# Shaping a minibinder against an NTF2 family protein

Our target is a protein of the nuclear transport factor 2 (NTF2) family from Mucilaginibacter, and the sequence here may be just one domain of it.

Target sequence: MKNAQTIEESVAFYVKAWNEKEPEAIKAALNQCLTPDITYIDVMTPLVNGIEEFTNLILHSHSISPGRTFHLPKPLEAHNNTALYTWILRRPGKPDHYAMDFVEYNDEHKITRIVGFINPSALA

The site runs along a helical stretch of the target from Glu52 to Ile64. It also takes in the loop from Val43 to Pro46 and a patch of strand and loop around Leu89, Arg91 and His97. We begin with a helical minibinder of 69 residues.

Starting design: MTEEEKEAVVQRMLDNPDLLQEYFDNPEPSPAAREIGRESSAAFLQMTPEEAEEVTRRVAAERERRAAQ

The two are predicted to dock like this:
Amino acid sequence: MKNAQTIEESVAFYVKAWNEKEPEAIKAALNQCLTPDITYIDVMTPLVNGIEEFTNLILHSHSISPGRTFHLPKPLEAHNNTALYTWILRRPGKPDHYAMDFVEYNDEHKITRIVGFINPSALA
Amino acid sequence: MTEEEKEAVVQRMLDNPDLLQEYFDNPEPSPAAREIGRESSAAFLQMTPEEAEEVTRRVAAERERRAAQ
């Protein structure tokens, strides 16, 4: 019997989605890790609901900052169907920008809600 | 949002790459950068992914043209 996907693997697909440029590749990676009714919020972004809007959020990010990438510098922490991780935004010629996400996930380890904490002054 | 309203937002993105970059980079962006960032993100969420990809190419190409000057 094969083991189910872990939350670490789901978050890896989520990070992969942010680093893909083509809509179909973005959607494919998101579908590996998010539920169809996924929601996303942060201090700057309108409520994002579902895979199609999420794909467009990622494309918007590429439009603003071509060449940027996202990375997790250390393992996530998880318990009770919640996870917390730091991420790094890298852009050519600029200092790394650090922030955090809080996520909720289901018993199949698919992410159902993401709350971003993107203010770098709160991390300093 | 009408097609005309979406295109007007895209034109503002094309005209204001430095404000968009400020929105993306700065933890406390100026009011103008905040406005264009919120306006453009809201417009993208109402596009099809095909429309969003095309706009992304247009905006990225304009950014490259200006950087080469």

Every structure and binding effect here is computed, so however plausible, none is a measurement. Each variant mutates one binder residue and is compared with the incumbent, the best design so far.

## Around the target's His60 and Met44

We start with phenylalanine 44 to tyrosine. In the binder's third helix, this phenylalanine rests against the target's Leu59 and His60 and makes a backbone hydrogen bond to Asn56. The mutation is predicted to be tolerated, without real gain, so the starting design stays. Tyrosine keeps those contacts and adds a hydrogen bond to the target's Ser63, which may only repay the cost of taking its hydroxyl out of water.

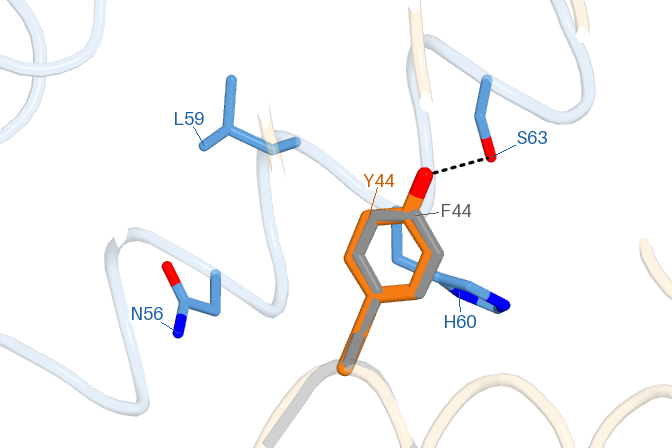
Phenylalanine 44 to tyrosine, with the old side chain in gray, the new one in orange, and the target's Asn56, Leu59, His60 and Ser63 in blue. Only one of the repeated predictions is pictured each time, with dashes for its possible hydrogen bonds; the text counts only contacts that most of the models share.

In the same helix, we take glycine 37 to serine. The glycine only grazes the target's His60. This variant is predicted to strengthen binding and becomes the incumbent. Serine lies against the target's Met44, and the surroundings adjust: the binder's Ser41 now bonds to the Met44 backbone, and its Gln21 to the target's Arg91. The binder's Phe24 trades the target's Ser61, Ser65 and Arg68 for His97. Serine may both fill a small gap and steady a helix that glycine left flexible.

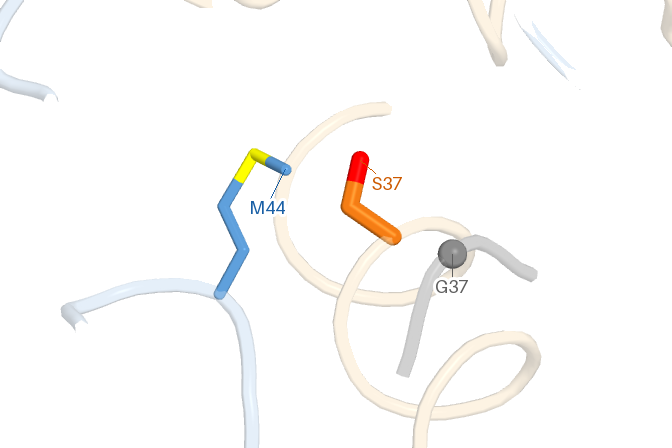
Glycine 37 to serine, beside the target's Met44.

Now methionine 13 to tryptophan, in the first helix, where methionine hardly reaches the target's His60, Ser63 and Ile64. The variant scores far below the incumbent. The indole does contact these residues, but the binder's Ser41 loses its backbone hydrogen bond to His60, and its Ala42 leaves the target's Pro46. The large ring probably pushes the neighboring helix out of place.

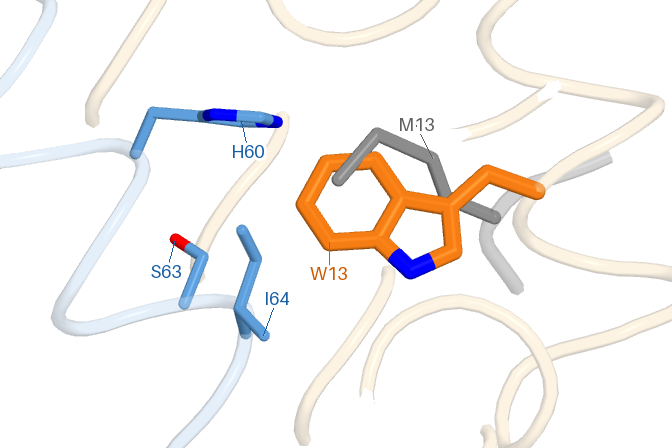
Methionine 13 to tryptophan, with the target's His60, Ser63 and Ile64.

What about methionine 13 to tyrosine, at that same loose contact? This is predicted to weaken binding greatly. Tyrosine meets the same target residues and even hydrogen-bonds to His60, yet the binder's Ala42 again loses Pro46, and its Asp25 draws away from the target's Lys94. Both aromatics seem to disturb more than they add.

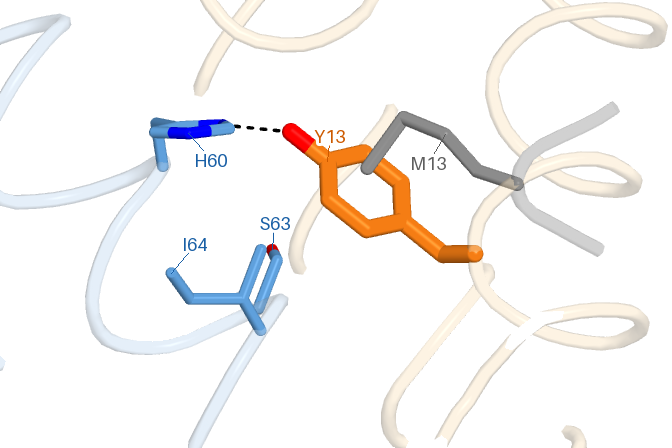
Methionine 13 to tyrosine, with the target's His60, Ser63 and Ile64.

Back in the third helix, we try serine 40 to threonine, where the serine hydrogen-bonds to the target's His60. The mutation is predicted to improve binding, and we carry it forward alongside Ser37. Threonine keeps the bond. The binder's Arg34 now touches the target's Val43 and bonds to its backbone, while the binder's Thr56 and Val59 give up some contacts. The added methyl may settle the helix toward the Val43 loop, though the local contacts alone do not explain the gain.

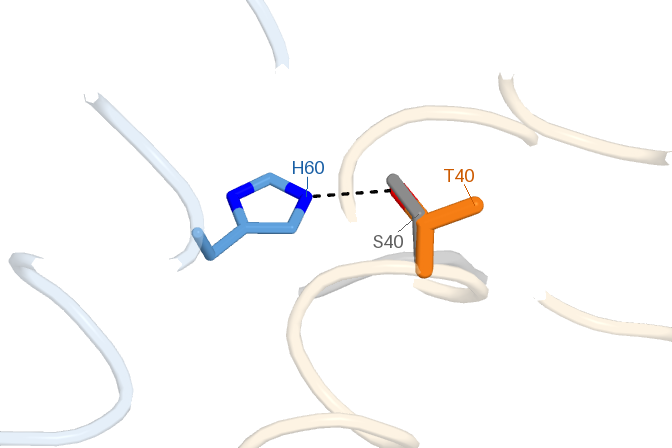
Serine 40 to threonine, next to the target's His60.

## Polar contacts along the site

In the second helix, consider glutamine 21 to leucine. Glutamine hydrogen-bonds to the target's Ser65, Arg91 and the backbone of Ile64. Here the prediction is a severe weakening of binding. Leucine only skims those residues, and the binder's Arg34 loses the target's Val43. A hydrocarbon side chain cannot replace the amide's hydrogen bonds, which likely accounts for the loss.

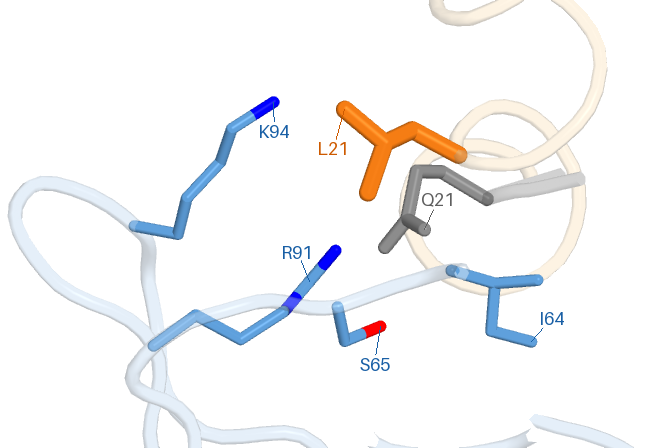
Glutamine 21 to leucine, among the target's Ile64, Ser65, Arg91 and Lys94.

Next is serine 41 to threonine, in the third helix. This serine sits against the target's His60, makes a backbone hydrogen bond with it, and also bonds to the backbone of Met44. The variant scores well below the incumbent. Threonine holds on to His60 and touches Pro46, but the Met44 bond is gone, and the binder's Gln21 loses the target's Ile64 and Ser65. The same methyl that suited position 40 appears to crowd this one.

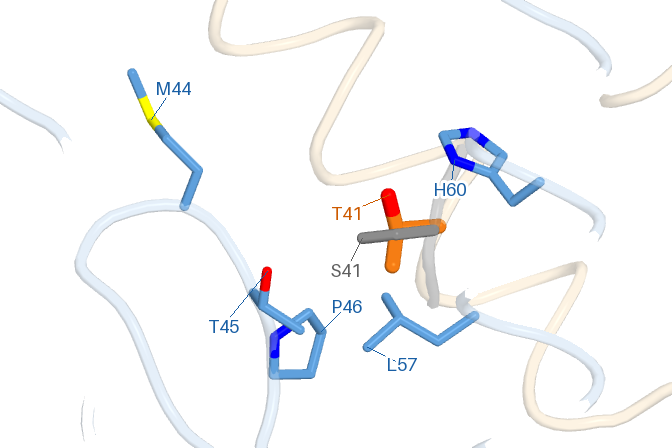
Serine 41 to threonine, with the target's Met44, Thr45, Pro46, Leu57 and His60.

In the loop before the fourth helix comes threonine 48 to glycine. The threonine makes only glancing contact with the target's Glu52 and Asn56. Predicted binding is essentially unchanged, and the incumbent stays. Glycine is just as peripheral, suggesting that this side chain contributes little.

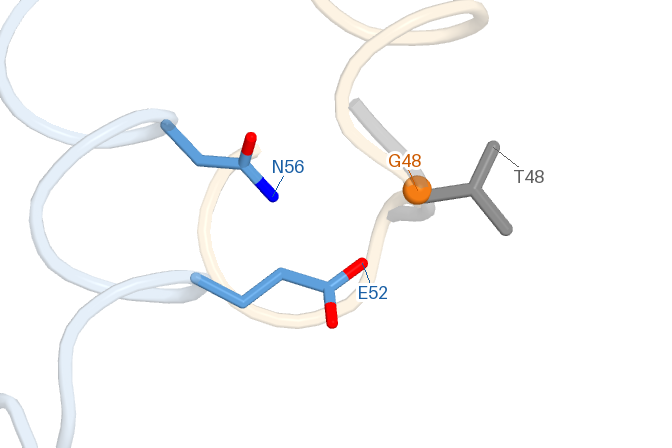
Threonine 48 to glycine, near the target's Glu52 and Asn56.

We turn to arginine 38 to lysine, in the third helix. Arginine hydrogen-bonds to the backbone of the target's Val43 and Thr45, lies along Met44, and shares a backbone-to-backbone bond with it. The variant scores level with the incumbent and is not kept. Lysine retains the Met44 contacts and touches Thr45, but drops the bonds to Val43 and Thr45. A long, positive side chain may matter more than those particular bonds.

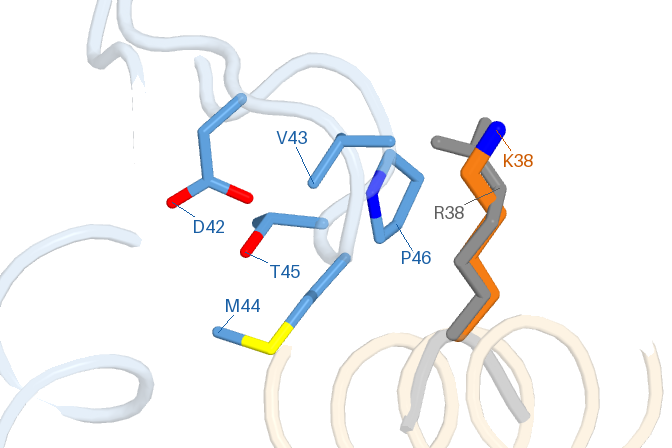
Arginine 38 to lysine, along the target's Asp42 to Pro46.

Out on the fourth helix, we change glutamate 53 to phenylalanine. The glutamate touches the target's Pro23 and sits near the like charge of Glu22. The mutation is predicted to be neutral, leaving the incumbent in place. The ring contacts the target's Glu22, Pro23 and Leu59, but the binder's Glu50 now approaches the target's Glu24. One repulsion may simply have replaced another.

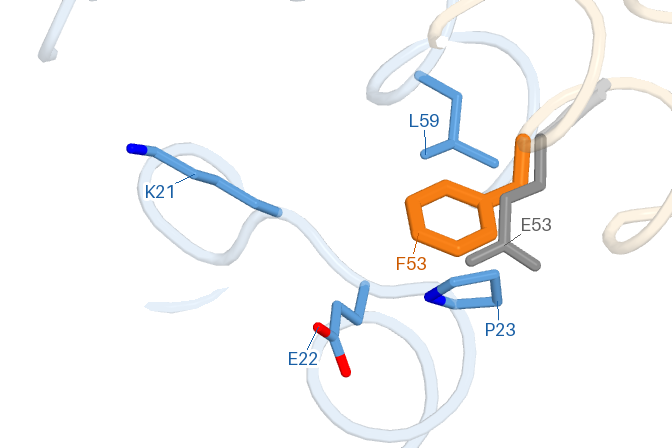
Glutamate 53 to phenylalanine, with the target's Lys21, Glu22, Pro23 and Leu59.

Now aspartate 25 to phenylalanine, in the second helix, where aspartate forms salt bridges with the target's Arg91 and Lys94. This is predicted to be very damaging. The ring touches Leu89 and Arg91, but the salt bridges vanish and the binder's Phe24 loses the target's Met44 and Arg91. This positive patch seems to need a complementary charge more than extra hydrophobic surface.

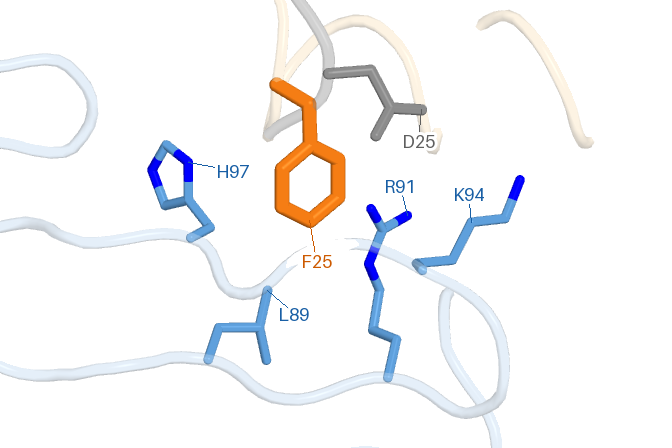
Aspartate 25 to phenylalanine, with the target's Leu89, Arg91, Lys94 and His97.

## Side chains of the second and third helices

We return to the residue between the target's Met44 and His60, hydrogen-bonded to both, with serine 41 to phenylalanine. The mutation is predicted to impair binding sharply. The ring spreads over the target's Thr45, Pro46, Leu57 and His60, but the serine's hydrogen bonds disappear, and the binder's Phe24 and Arg34 lose contact with the Val43 loop. Together with the threonine result, this suggests room for only a very small side chain.

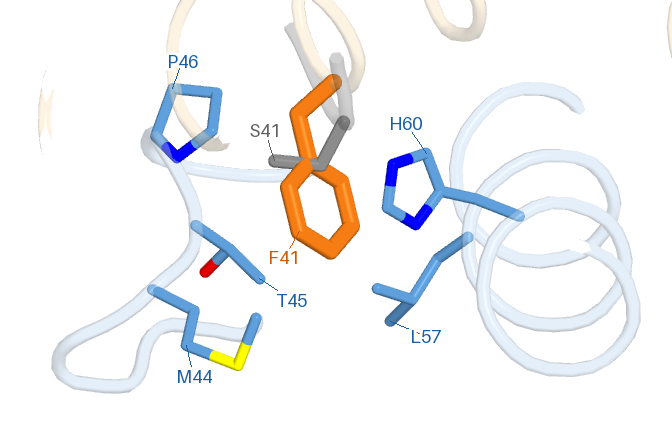
Serine 41 to phenylalanine, with the target's Met44, Thr45, Pro46, Leu57 and His60.

Take phenylalanine 24 to methionine. From the second helix, this ring nestles among the target's Met44, Leu89, Arg91, His97 and Ile118, with a backbone hydrogen bond to His97. The variant scores below the incumbent. Methionine preserves all of this except the Met44 contact, so a flexible chain probably fills the pocket less completely than a broad ring.

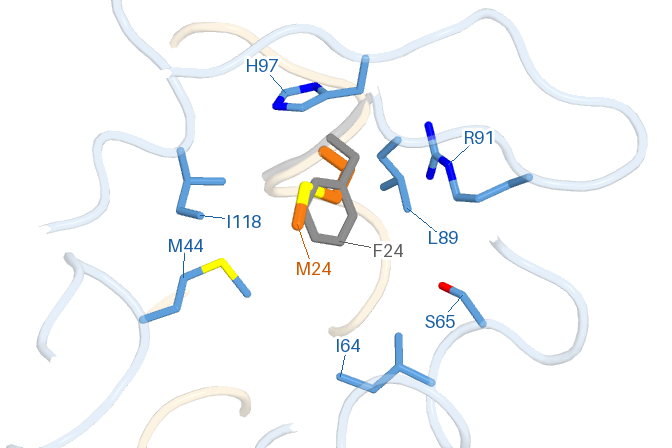
Phenylalanine 24 to methionine, among the target's Met44, Leu89, Arg91, His97 and Ile118.

At the end of the third helix, we try leucine 45 to lysine. Leucine covers the target's Val48, Glu53 and Leu57. The change is predicted to weaken binding substantially. Lysine still touches Glu53 and bonds to the backbone of the target's Leu47, but abandons Val48 and Leu57. The binder's Arg34 and Arg38 also lose bonds to the Val43 loop. Even with an acid nearby, this spot appears to prefer a hydrophobic side chain.

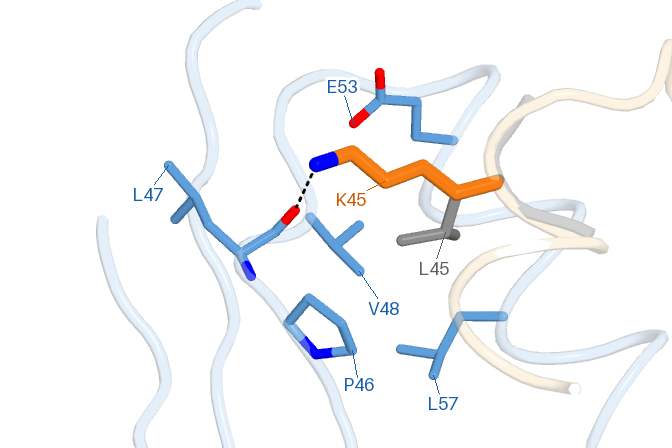
Leucine 45 to lysine, with the target's Pro46, Leu47, Val48, Glu53 and Leu57.

Next door is phenylalanine 44 to leucine, replacing the ring that lies against the target's Leu59 and His60. This variant falls far below the incumbent in predicted binding. It cannot be placed reliably on the target, so we have no new contacts to read. Since tyrosine was tolerated in the starting design, the likely requirement is a flat aromatic face.

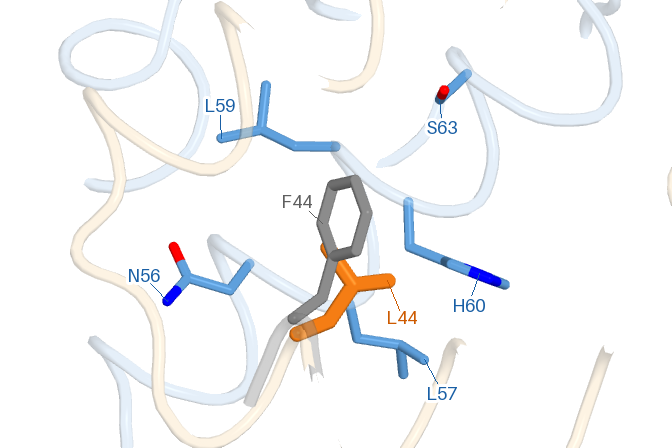
Phenylalanine 44 to leucine, overlaid on the incumbent's pose, with the target's Asn56, Leu57, Leu59, His60 and Ser63.

Then comes arginine 38 to glutamate, where arginine bonds to the target's backbone from Val43 to Thr45. The mutation is predicted to be highly damaging. The bound arrangement is too uncertain to interpret, but chemistry offers a possible reason. Glutamate cannot donate side-chain hydrogen bonds to backbone carbonyls, and it would bring negative charge near the target's Asp42. Lysine, which was tolerated, has neither problem.

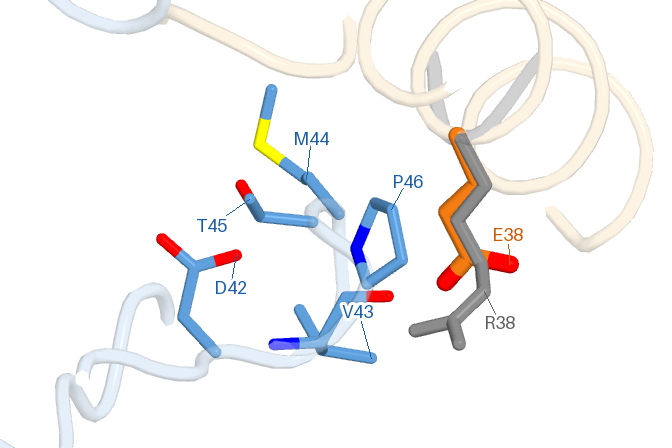
Arginine 38 to glutamate, overlaid on the incumbent's pose, along the target's Asp42 to Pro46.

## Along the target's Asn56, Leu59 and Ile64

Early in the fourth helix, we make alanine 52 to serine. Alanine rests against the target's Asn56 and Leu59. The variant scores about the same as the incumbent, which stays. Serine keeps both contacts and adds a hydrogen bond to Asn56, perhaps worth no more than the bond to water it replaces.

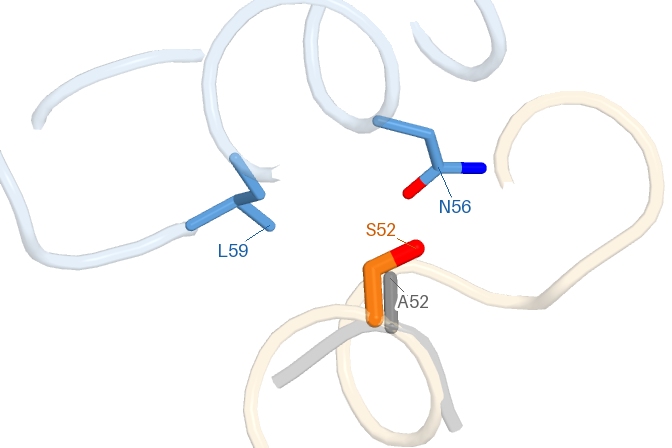
Alanine 52 to serine, beside the target's Asn56 and Leu59.

Against the same two target residues, we try alanine 52 to proline. This is predicted to be tolerated, with no advantage, and is not adopted. Proline keeps Leu59 but loses Asn56, while the binder's Glu53 moves off the target's Glu22 and Pro23. Proline is often accommodated near the start of a helix, which may explain the small effect.

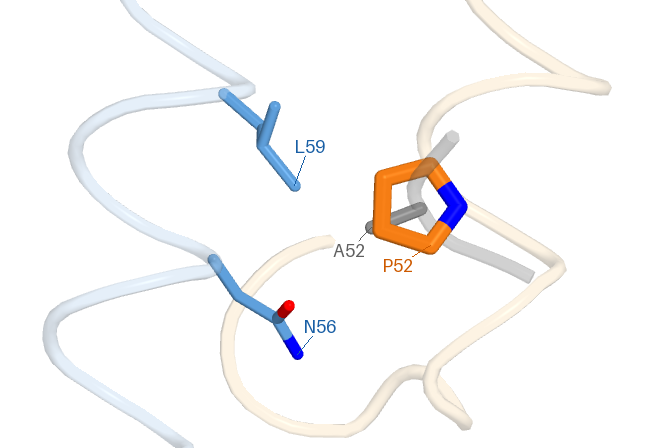
Alanine 52 to proline, beside the target's Asn56 and Leu59.

In the second helix, consider leucine 20 to isoleucine, where leucine leans on the target's Ile64. The swap is predicted to impair binding. Isoleucine touches the same residue, so the contacts do not explain the loss. Its branch close to the backbone may fit the helix less comfortably.

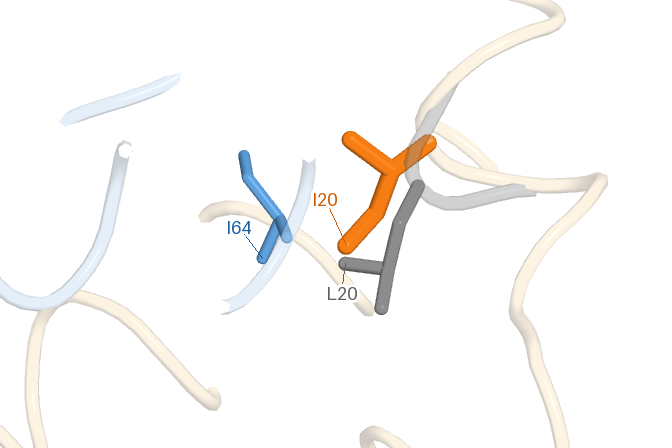
Leucine 20 to isoleucine, against the target's Ile64.

## What this target wants

The best design carries two mutations, glycine 37 to serine and serine 40 to threonine. It scores far above the starting design in predicted binding, and its interface is modelled with confidence.

Final design: MTEEEKEAVVQRMLDNPDLLQEYFDNPEPSPAAREISRETSAAFLQMTPEEAEEVTRRVAAERERRAAQ

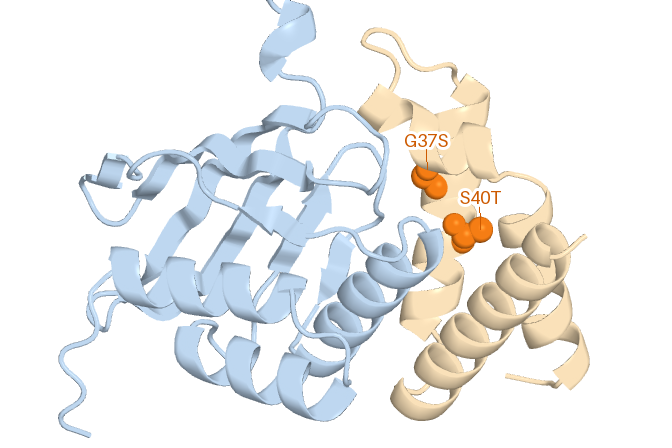
The final complex, with the target in pale blue, the binder in pale orange, and the side chains that differ from the start as orange spheres.

The predictions favor a closely fitted third helix on the binder. Small hydroxyl side chains suit its middle: Ser37 against the target's Met44, Thr40 at His60, and Ser41 between those two target residues. Binder position 38 wants a long, positive side chain along the target's Val43 loop. Position 44 wants an aromatic ring over the target's Leu59 and His60, and position 45 a hydrophobe over Val48 and Leu57.

On the binder's second helix, the predictions favor Leu20 against the target's Ile64, the amide of Gln21 bonding to Ile64, Ser65 and Arg91, the ring of Phe24 in the pocket by Leu89 and His97, and the charge of Asp25 facing Arg91 and Lys94. Binder positions 48, 52 and 53 are forgiving, though no change tried there is predicted to help.

They disfavor large aromatics at binder position 13, added bulk at 41, an acid at 38, a charge at 45, and hydrophobes at 21 or 25. Against this target, a new contact is rarely predicted to pay when it displaces the hydrogen bonds and salt bridges already there.